An arginine on one strand of the target sits at the center of this site, with loops from both antibody chains gathered around it. The target is a KTSC domain-containing protein from Mesorhizobium sp., and the binder is an antibody Fv. All structures and outcomes here are computed from models of the interface, not measured.

Target sequence: MPSTSVRKTASDPERKVLSVWFVASGKRYEFEEVPPETFAAFTAAFAKGRFFNEHIRNRFRYRQVAAGNDAG

Starting design: VH: EVQLVESGGGLVQPGGSLRLSCAASGFTISDGWMHWVRQAPGKGLEWVARIIPYSGRTRYADSVKGRFTISADTSKNTAYLQMNSLRAEDTAVYYCARNAADDDELIGGPYYWGQGTLVTVSS VL: DIQMTQSPSSLSASVGDRVTITCRASQDITKGGSRSLAWYQQKPGKAPKLLIYWIDDLASGVPSRFSGSGSGTDFTLTISSLQPEDFATYYCQQYYSYQETFGQGTKVEIK

In silico complex, binder last:
């Protein structure tokens, strides 16, 4: 069972940034330099949490961004 | 258990070359990113380089750019630092380090550290 | 490059004292809501140990007497009640830029 639960994602292909919000921590991270094919594969993924752990987590540079109101 | 073991340090003359190795166990290096950080005797920490083995992307400190190359061999679970055109000011203990990601905790800087390997550049 | 300047360079304090160490970045490293600032402890002859990441998140196994704070260019590591095992040198690190940098270090001596 993955211990990471992704609450929400947002893709910004022009900035090459994937935003991820976690359920348990409420924290938001921006994953950087994400190529277009990775966005497409993530969007198509059947199990988003598993895809995140296998193909996103620690595969791209990331930063935590200060919490704010959800954008959607 | 995560372990990082540096090797390849030693005495080398100015202008020489040396390759450092960082053997990883307890995790797969393609699942994270690796750093080299150095510390000259009696001085502070200086970040040297980072690689994201999955993508091959690298970044270097200005002080080593063009002389040092960070690389990874995922089949050997090992990161490397090729150091060319060595100078006396490159004398330092060289640490390799890895970021960590526990379940919901992404740690964007060096978290697991090796014990270091000493490089001495002198005549 | 973003320079990180720590203050003070060294200090002496008694067991039980509240200790603060500051770290100043040469430019704002919290733009876009970024929080990419960490603190490390290093004891003589040992590798550095991560204490705080993302400005104020405590690393696993680190005592709760350690805390971090700050924004913009100014960041603080606080030890609420100094213990004998806290004798060490402390470094801040920014990882906001792709060229990461450490502060020059602050040596903390007990007594």

Binder residues carry H: for the heavy chain or L: for the light chain, numbered sequentially along each; residues without a prefix are the target's. The central arginine is Arg61. Each mutant is made from the running best, initially the starting design, and compared with it.

## Mutant 1: CDR-H3

Q: What does H:A101Q do beside Arg57?

A: Predicted affinity is about the same. Alanine rests against Arg57, whereas glutamine hydrogen-bonds to Arg57 and Asn58. Elsewhere, H:Asp104 meets Phe22, but L:Tyr96 loses its backbone bond to Arg61, so gains and losses may cancel. The starting design stays.

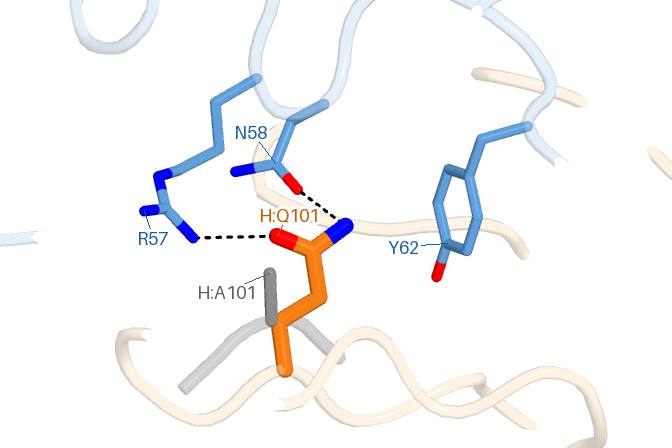
H:A101Q near Arg57, Asn58 and Tyr62, with the old side chain gray, the new one orange and target residues blue. Only one of the repeated predictions is pictured each time, with dashes for its possible hydrogen bonds; only those that persist from model to model count as bonds in the text.

## Mutant 2: CDR-L1

Q: How does L:S34R fare?

A: It comes out far behind in the prediction and is dropped. Serine hydrogen-bonds to Arg63, while the mutant cannot be placed reliably on the target. A long, positive side chain probably suffers crowding and repulsion beside that arginine.

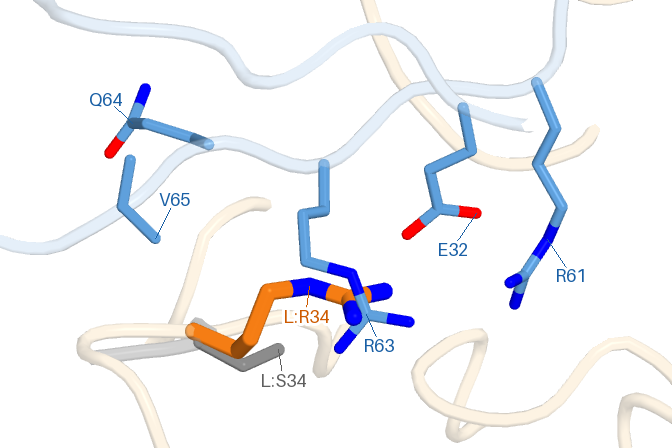
L:S34R laid onto the earlier pose, near Arg61, Arg63 and Gln64.

## Mutant 3: CDR-H1

Q: What follows from H:G32N?

A: Predicted affinity is far lower, so glycine stays. It only grazes Asn58, and with asparagine the binding arrangement becomes uncertain. The loop may need glycine's small size or backbone freedom.

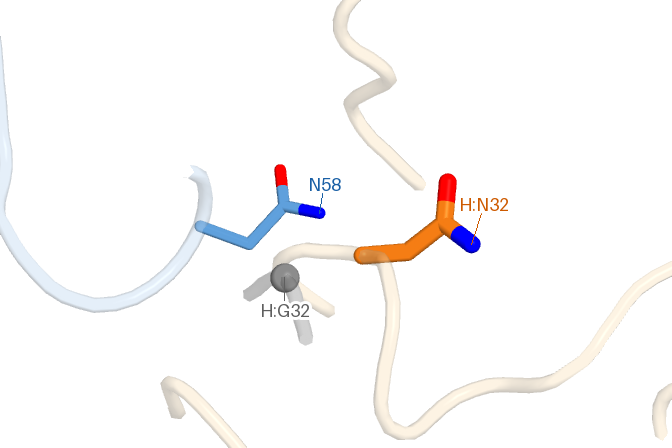
H:G32N beside Asn58.

## Mutant 4: CDR-H3

Q: How do the target's aromatic residues respond to H:L106F?

A: Predicted affinity is higher, and this mutant becomes the running best. Leucine lies against Phe22, Tyr29, Phe31, Arg57 and Tyr62. Phenylalanine keeps the aromatic neighbors and exchanges Arg57 for Phe52, suggesting that a ring fills this hydrophobic pocket more fully. L:Glu100 also gains a salt bridge to Arg61, while L:Tyr96 loses its backbone bond there.

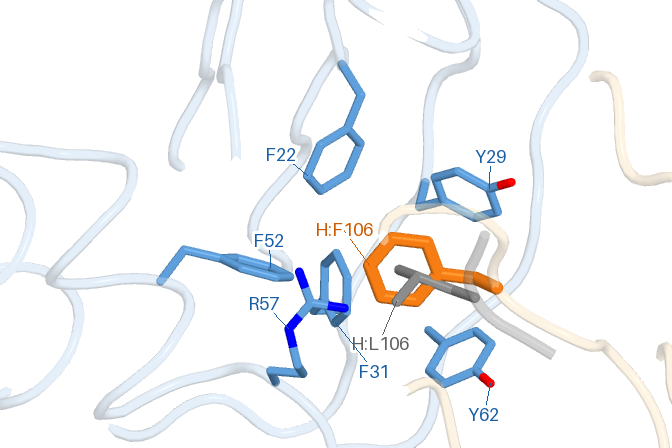
H:L106F among Phe22, Tyr29, Phe31, Phe52, Arg57 and Tyr62.

## Mutant 5: CDR-H2

Q: What happens with H:I52R?

A: The prediction puts it far behind, and it is discarded. Isoleucine nestles against Phe60 and Arg61; with arginine, no dependable model of the complex emerges. The likely cost is replacing a compact hydrophobic group with positive charge near Arg59 and Arg61.

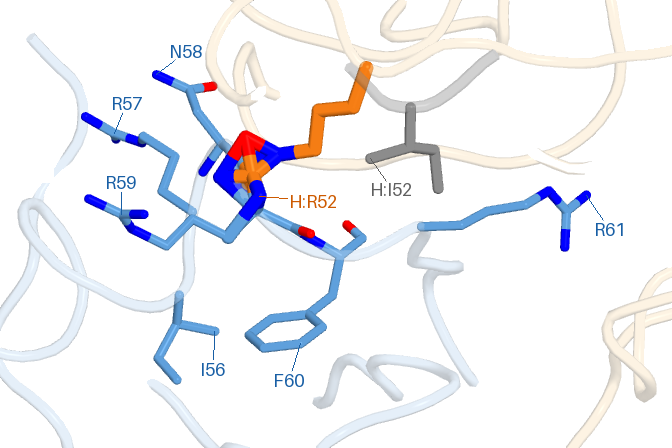
H:I52R near Arg59, Phe60 and Arg61.

## Mutant 6: CDR-L1

Q: Where does L:G33L leave the design?

A: It comes out behind in the prediction, so glycine remains. Leucine preserves glycine's backbone-to-backbone hydrogen bond with Ala66 and adds contact with Val65 and Ala66, while H:Asp31 gains a backbone bond to Asn58. These additions do not explain the decline.

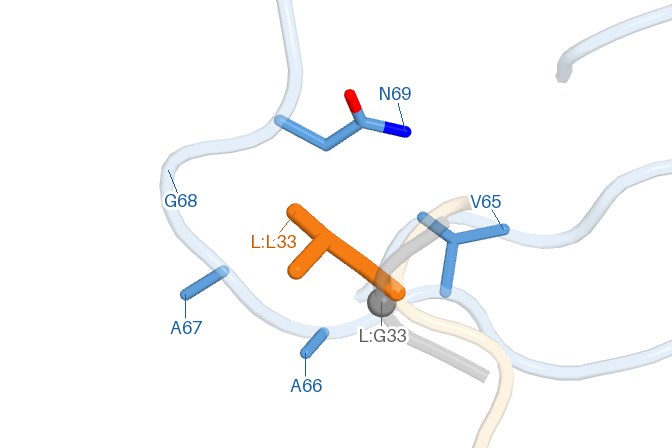
L:G33L beside Val65 and Ala66.

## Mutant 7: CDR-L2

Q: What is the effect of L:D57E?

A: Predicted affinity hardly moves, and the running best stands. Both acids form a salt bridge with Lys27, and the longer glutamate also hydrogen-bonds to Gln64. The new bond may do little more than replace one to water.

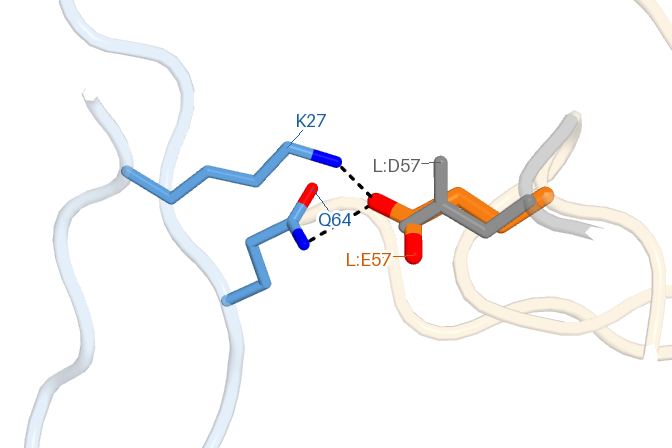
L:D57E with Lys27 and Gln64.

## Mutant 8: CDR-L1

Q: How does L:S36L compare?

A: Predicted affinity is much lower, and serine is kept. It makes only glancing contact with Arg63, yet the leucine mutant finds no trustworthy position on the target. A bulky side chain may crowd this spot or reshape the loop.

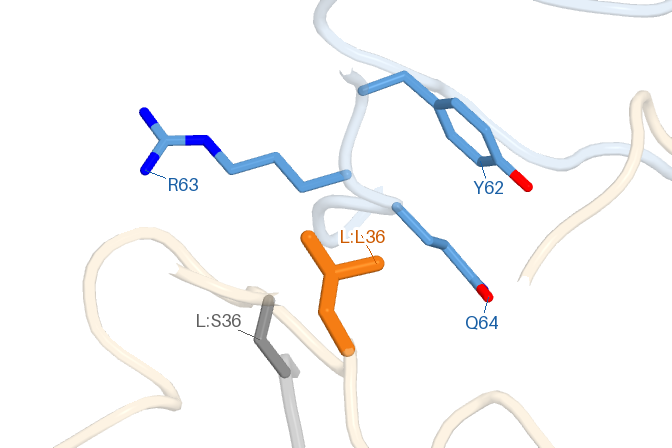
L:S36L near Tyr62, Arg63 and Gln64.

## Mutant 9: CDR-H3 and CDR-L3

Q: What do H:D104Y + L:Y95T do together?

A: The pair comes out ahead in the prediction and joins the running best. H:Asp104 touches and hydrogen-bonds to Thr4, whereas tyrosine has no stable partner. L:Thr95 retains the backbone bond to Arg61. H:Asp102 gains a backbone bond to Arg57, but the salt bridges from H:Asp31 to Arg59 and L:Asp57 to Lys27 disappear. The contacts leave the gain unexplained, and neither substitution can take sole credit.

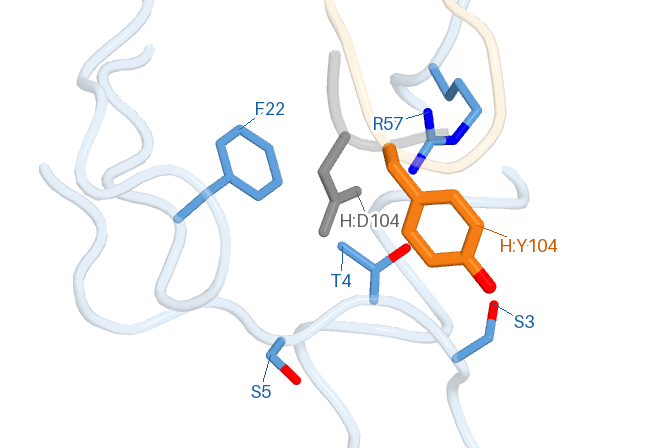
H:D104Y near Ser3, Thr4, Phe22 and Arg57.

## Mutant 10: CDR-H2

Q: What comes of H:Y54S + H:R57Y?

A: The prediction is roughly level, and neither is kept. H:Tyr54 touches and hydrogen-bonds to Arg59; serine bonds to the Asn58 backbone instead, while H:Ser55 takes up Arg59. H:Tyr57 trades arginine's salt bridge with Glu33 for a bond to that residue's backbone and contact with Phe60. H:Gly32 and H:Ala101 lose backbone bonds to Asn58, so the exchanges seem to balance.

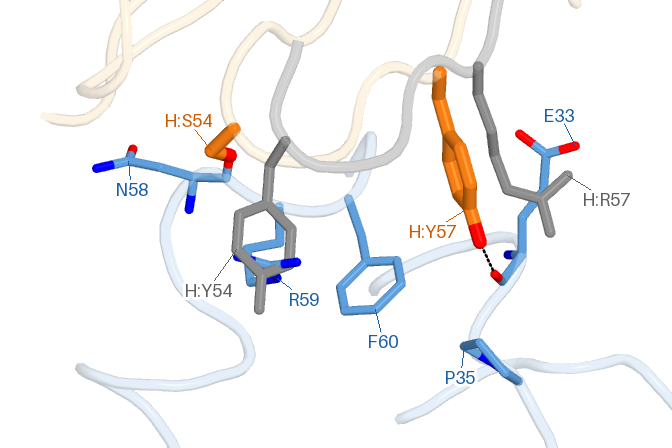
H:Y54S + H:R57Y near Glu33, Asn58, Arg59 and Phe60.

## Mutant 11: CDR-H1 and CDR-H3

Q: How do H:D31N + H:A100S fare?

A: Predicted affinity is essentially unchanged, as is the running best. H:Asp31 brushes Asn58 and Arg59, and asparagine settles against Asn58. H:Ala100 skims Asn58 and Tyr62, and serine makes no lasting contact. Nearby CDR-H3 contacts come and go, apparently with little net effect.

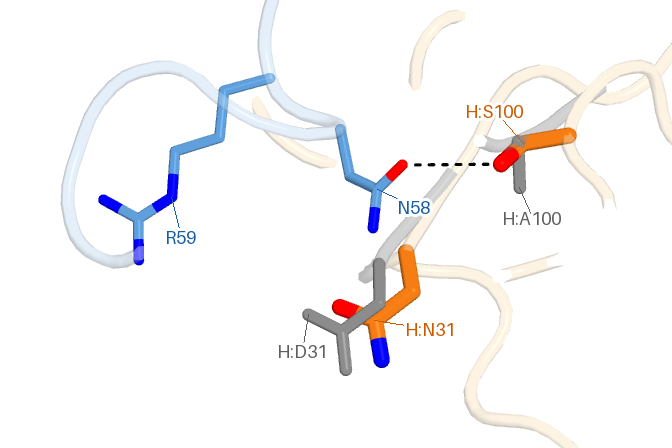
H:D31N + H:A100S near Asn58 and Arg59.

## Mutant 12: CDR-L3

Q: What does L:T95F do?

A: Predicted affinity is lower, so threonine stays. Both residues bond to Arg61 through their backbone, but H:Ala101 loses its bond to Asn58 and H:Phe106 loses touch with Phe31. A ring here may disturb CDR-H3, which would also fit the gain when L:Tyr95 is replaced in mutant 9.

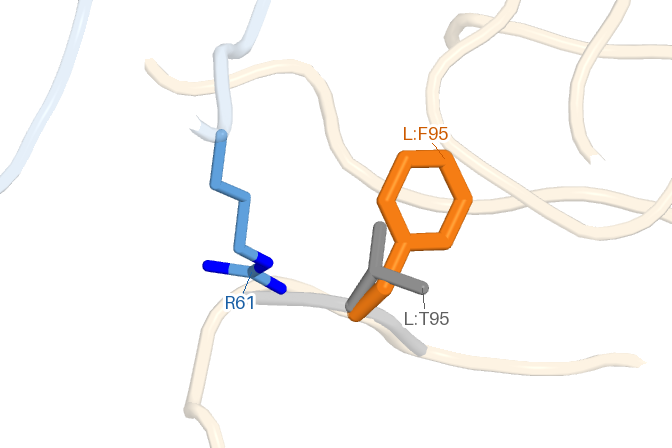
L:T95F beside Arg61.

## Mutant 13: CDR-L1

Q: What is the result of L:G33Y?

A: It falls behind in the prediction and is set aside. Tyrosine keeps the backbone bond with Ala66 and leans on Ala66 and Gly68, while H:Asp102 loses its backbone bond to Arg57. Since leucine also trails glycine here, backbone freedom may matter more than added surface.

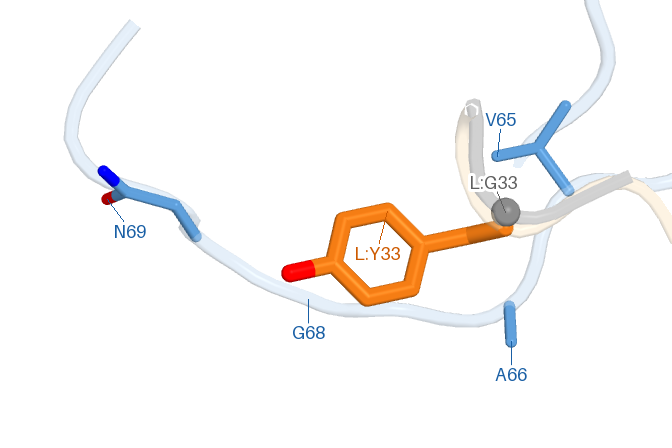
L:G33Y near Val65, Ala66 and Gly68.

## Mutant 14: CDR-H1

Q: How does H:W33F compare?

A: Predicted affinity is higher, making this the new running best. Tryptophan contacts Arg61 and Tyr62; phenylalanine keeps both and also meets Asn58 and Phe60. The smaller ring probably seats more snugly against this stretch.

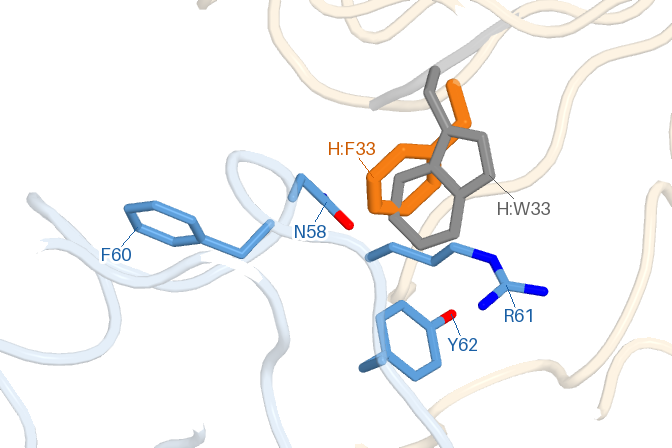
H:W33F with Asn58, Phe60, Arg61 and Tyr62.

## Mutant 15: CDR-H1 and CDR-H3

Q: What happens with H:F33Y + H:I107F?

A: The pair comes out far behind in the prediction and is dropped. H:Tyr33 holds Arg61 and Tyr62 but loses Asn58 and Phe60. H:Phe107 keeps isoleucine's backbone bond to Tyr62 without adding contacts. The new hydroxyl, the bulkier ring at H:107 or both could be responsible.

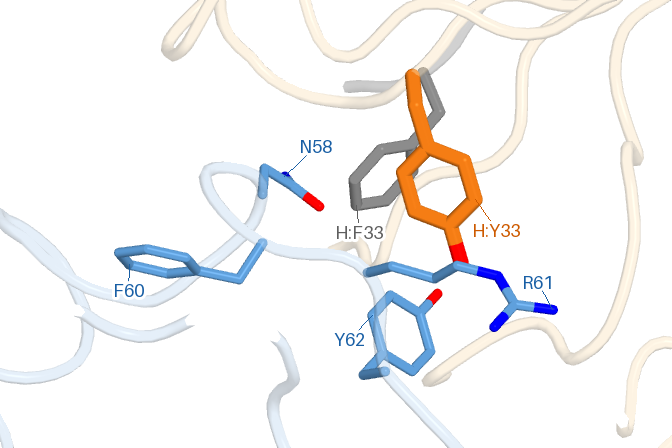
H:F33Y near Asn58, Phe60, Arg61 and Tyr62.

## Mutant 16: CDR-H3

Q: What follows from H:A101S + H:Y104D?

A: The prediction is about even, and the running best holds. Serine keeps alanine's backbone bond to Asn58 and contact with Tyr62, adding hydrogen bonds to Arg57 and Asn58. H:Tyr104, by now resting on Pro2, gives way to an aspartate that bonds to the Ser25 backbone. Tyrosine may be dispensable here, though serine could mask its loss.

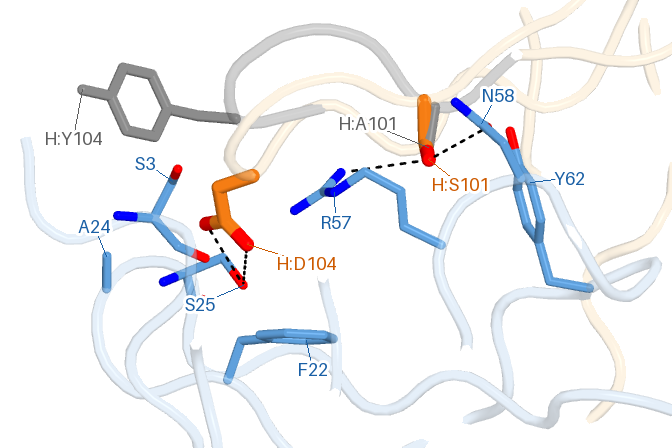
H:A101S + H:Y104D near Ser25, Arg57, Asn58 and Tyr62.

## Mutant 17: CDR-H2 and CDR-H3

Q: Where do H:S55T + H:A101S leave the design?

A: Predicted affinity stays about the same, and neither is adopted. H:Ser55 has no consistent contact, and threonine just reaches Arg59. H:Ser101 again adds hydrogen bonds to Arg57 and Asn58. As with glutamine in mutant 1, extra polar bonds here seem to bring little.

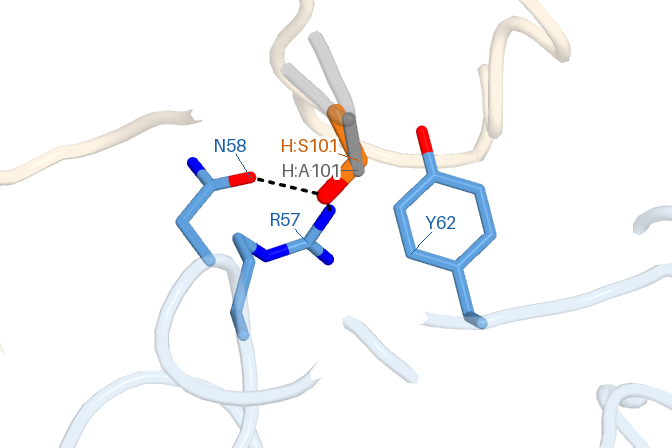
H:A101S near Arg57, Asn58 and Tyr62.

## What the target wants

The overall best carries H:W33F + H:D104Y + H:L106F + L:Y95T. It comes out far ahead of the starting design in the prediction, and its interface is modelled with confidence.

Final design: VH: EVQLVESGGGLVQPGGSLRLSCAASGFTISDGFMHWVRQAPGKGLEWVARIIPYSGRTRYADSVKGRFTISADTSKNTAYLQMNSLRAEDTAVYYCARNAADDYEFIGGPYYWGQGTLVTVSS VL: DIQMTQSPSSLSASVGDRVTITCRASQDITKGGSRSLAWYQQKPGKAPKLLIYWIDDLASGVPSRFSGSGSGTDFTLTISSLQPEDFATYYCQQTYSYQETFGQGTKVEIK

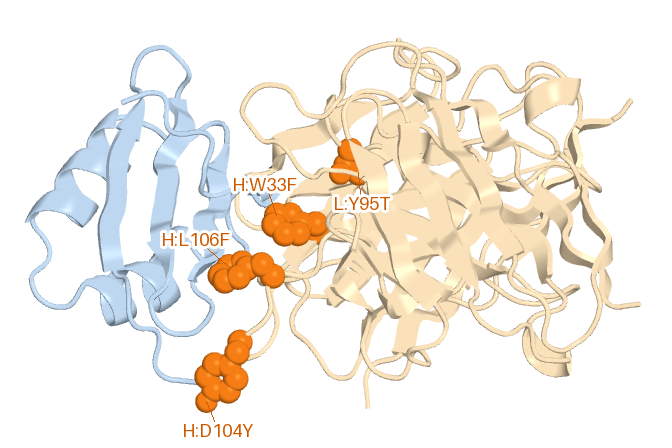
The whole final complex, with the target pale blue, the binder pale orange and side chains that differ from the start as orange spheres.

The predictions favor well-fitted hydrophobic side chains at the core. Phenylalanine at H:106 occupies the pocket of Phe22, Tyr29, Phe31, Phe52 and Tyr62, while phenylalanine at H:33 and isoleucine at H:52 cover Phe60 and Arg61.

Around these runs a network of hydrogen bonds from the binder's backbone: H:Gly32 and H:Ala101 to Asn58, H:Ile107 to Tyr62, CDR-L3 to Arg61 and Arg63, and CDR-L1 to Gln64 and Ala66. The models favor small residues at several supporting positions, namely glycine at H:32 and L:33, serine at L:34 and L:36, and threonine over phenylalanine at L:95. Salt bridges join L:Glu100 to Arg61, and H:Arg57 and H:Arg59 to Glu33.

The predictions argue against arginine at H:52 or L:34, close to the target's own arginines, against bulk at the small positions, and against combining H:Tyr33 with H:Phe107. Extra hydrogen bonds at H:101 or L:57 bring no clear gain in predicted affinity, so they favor a close hydrophobic fit over simply adding contacts.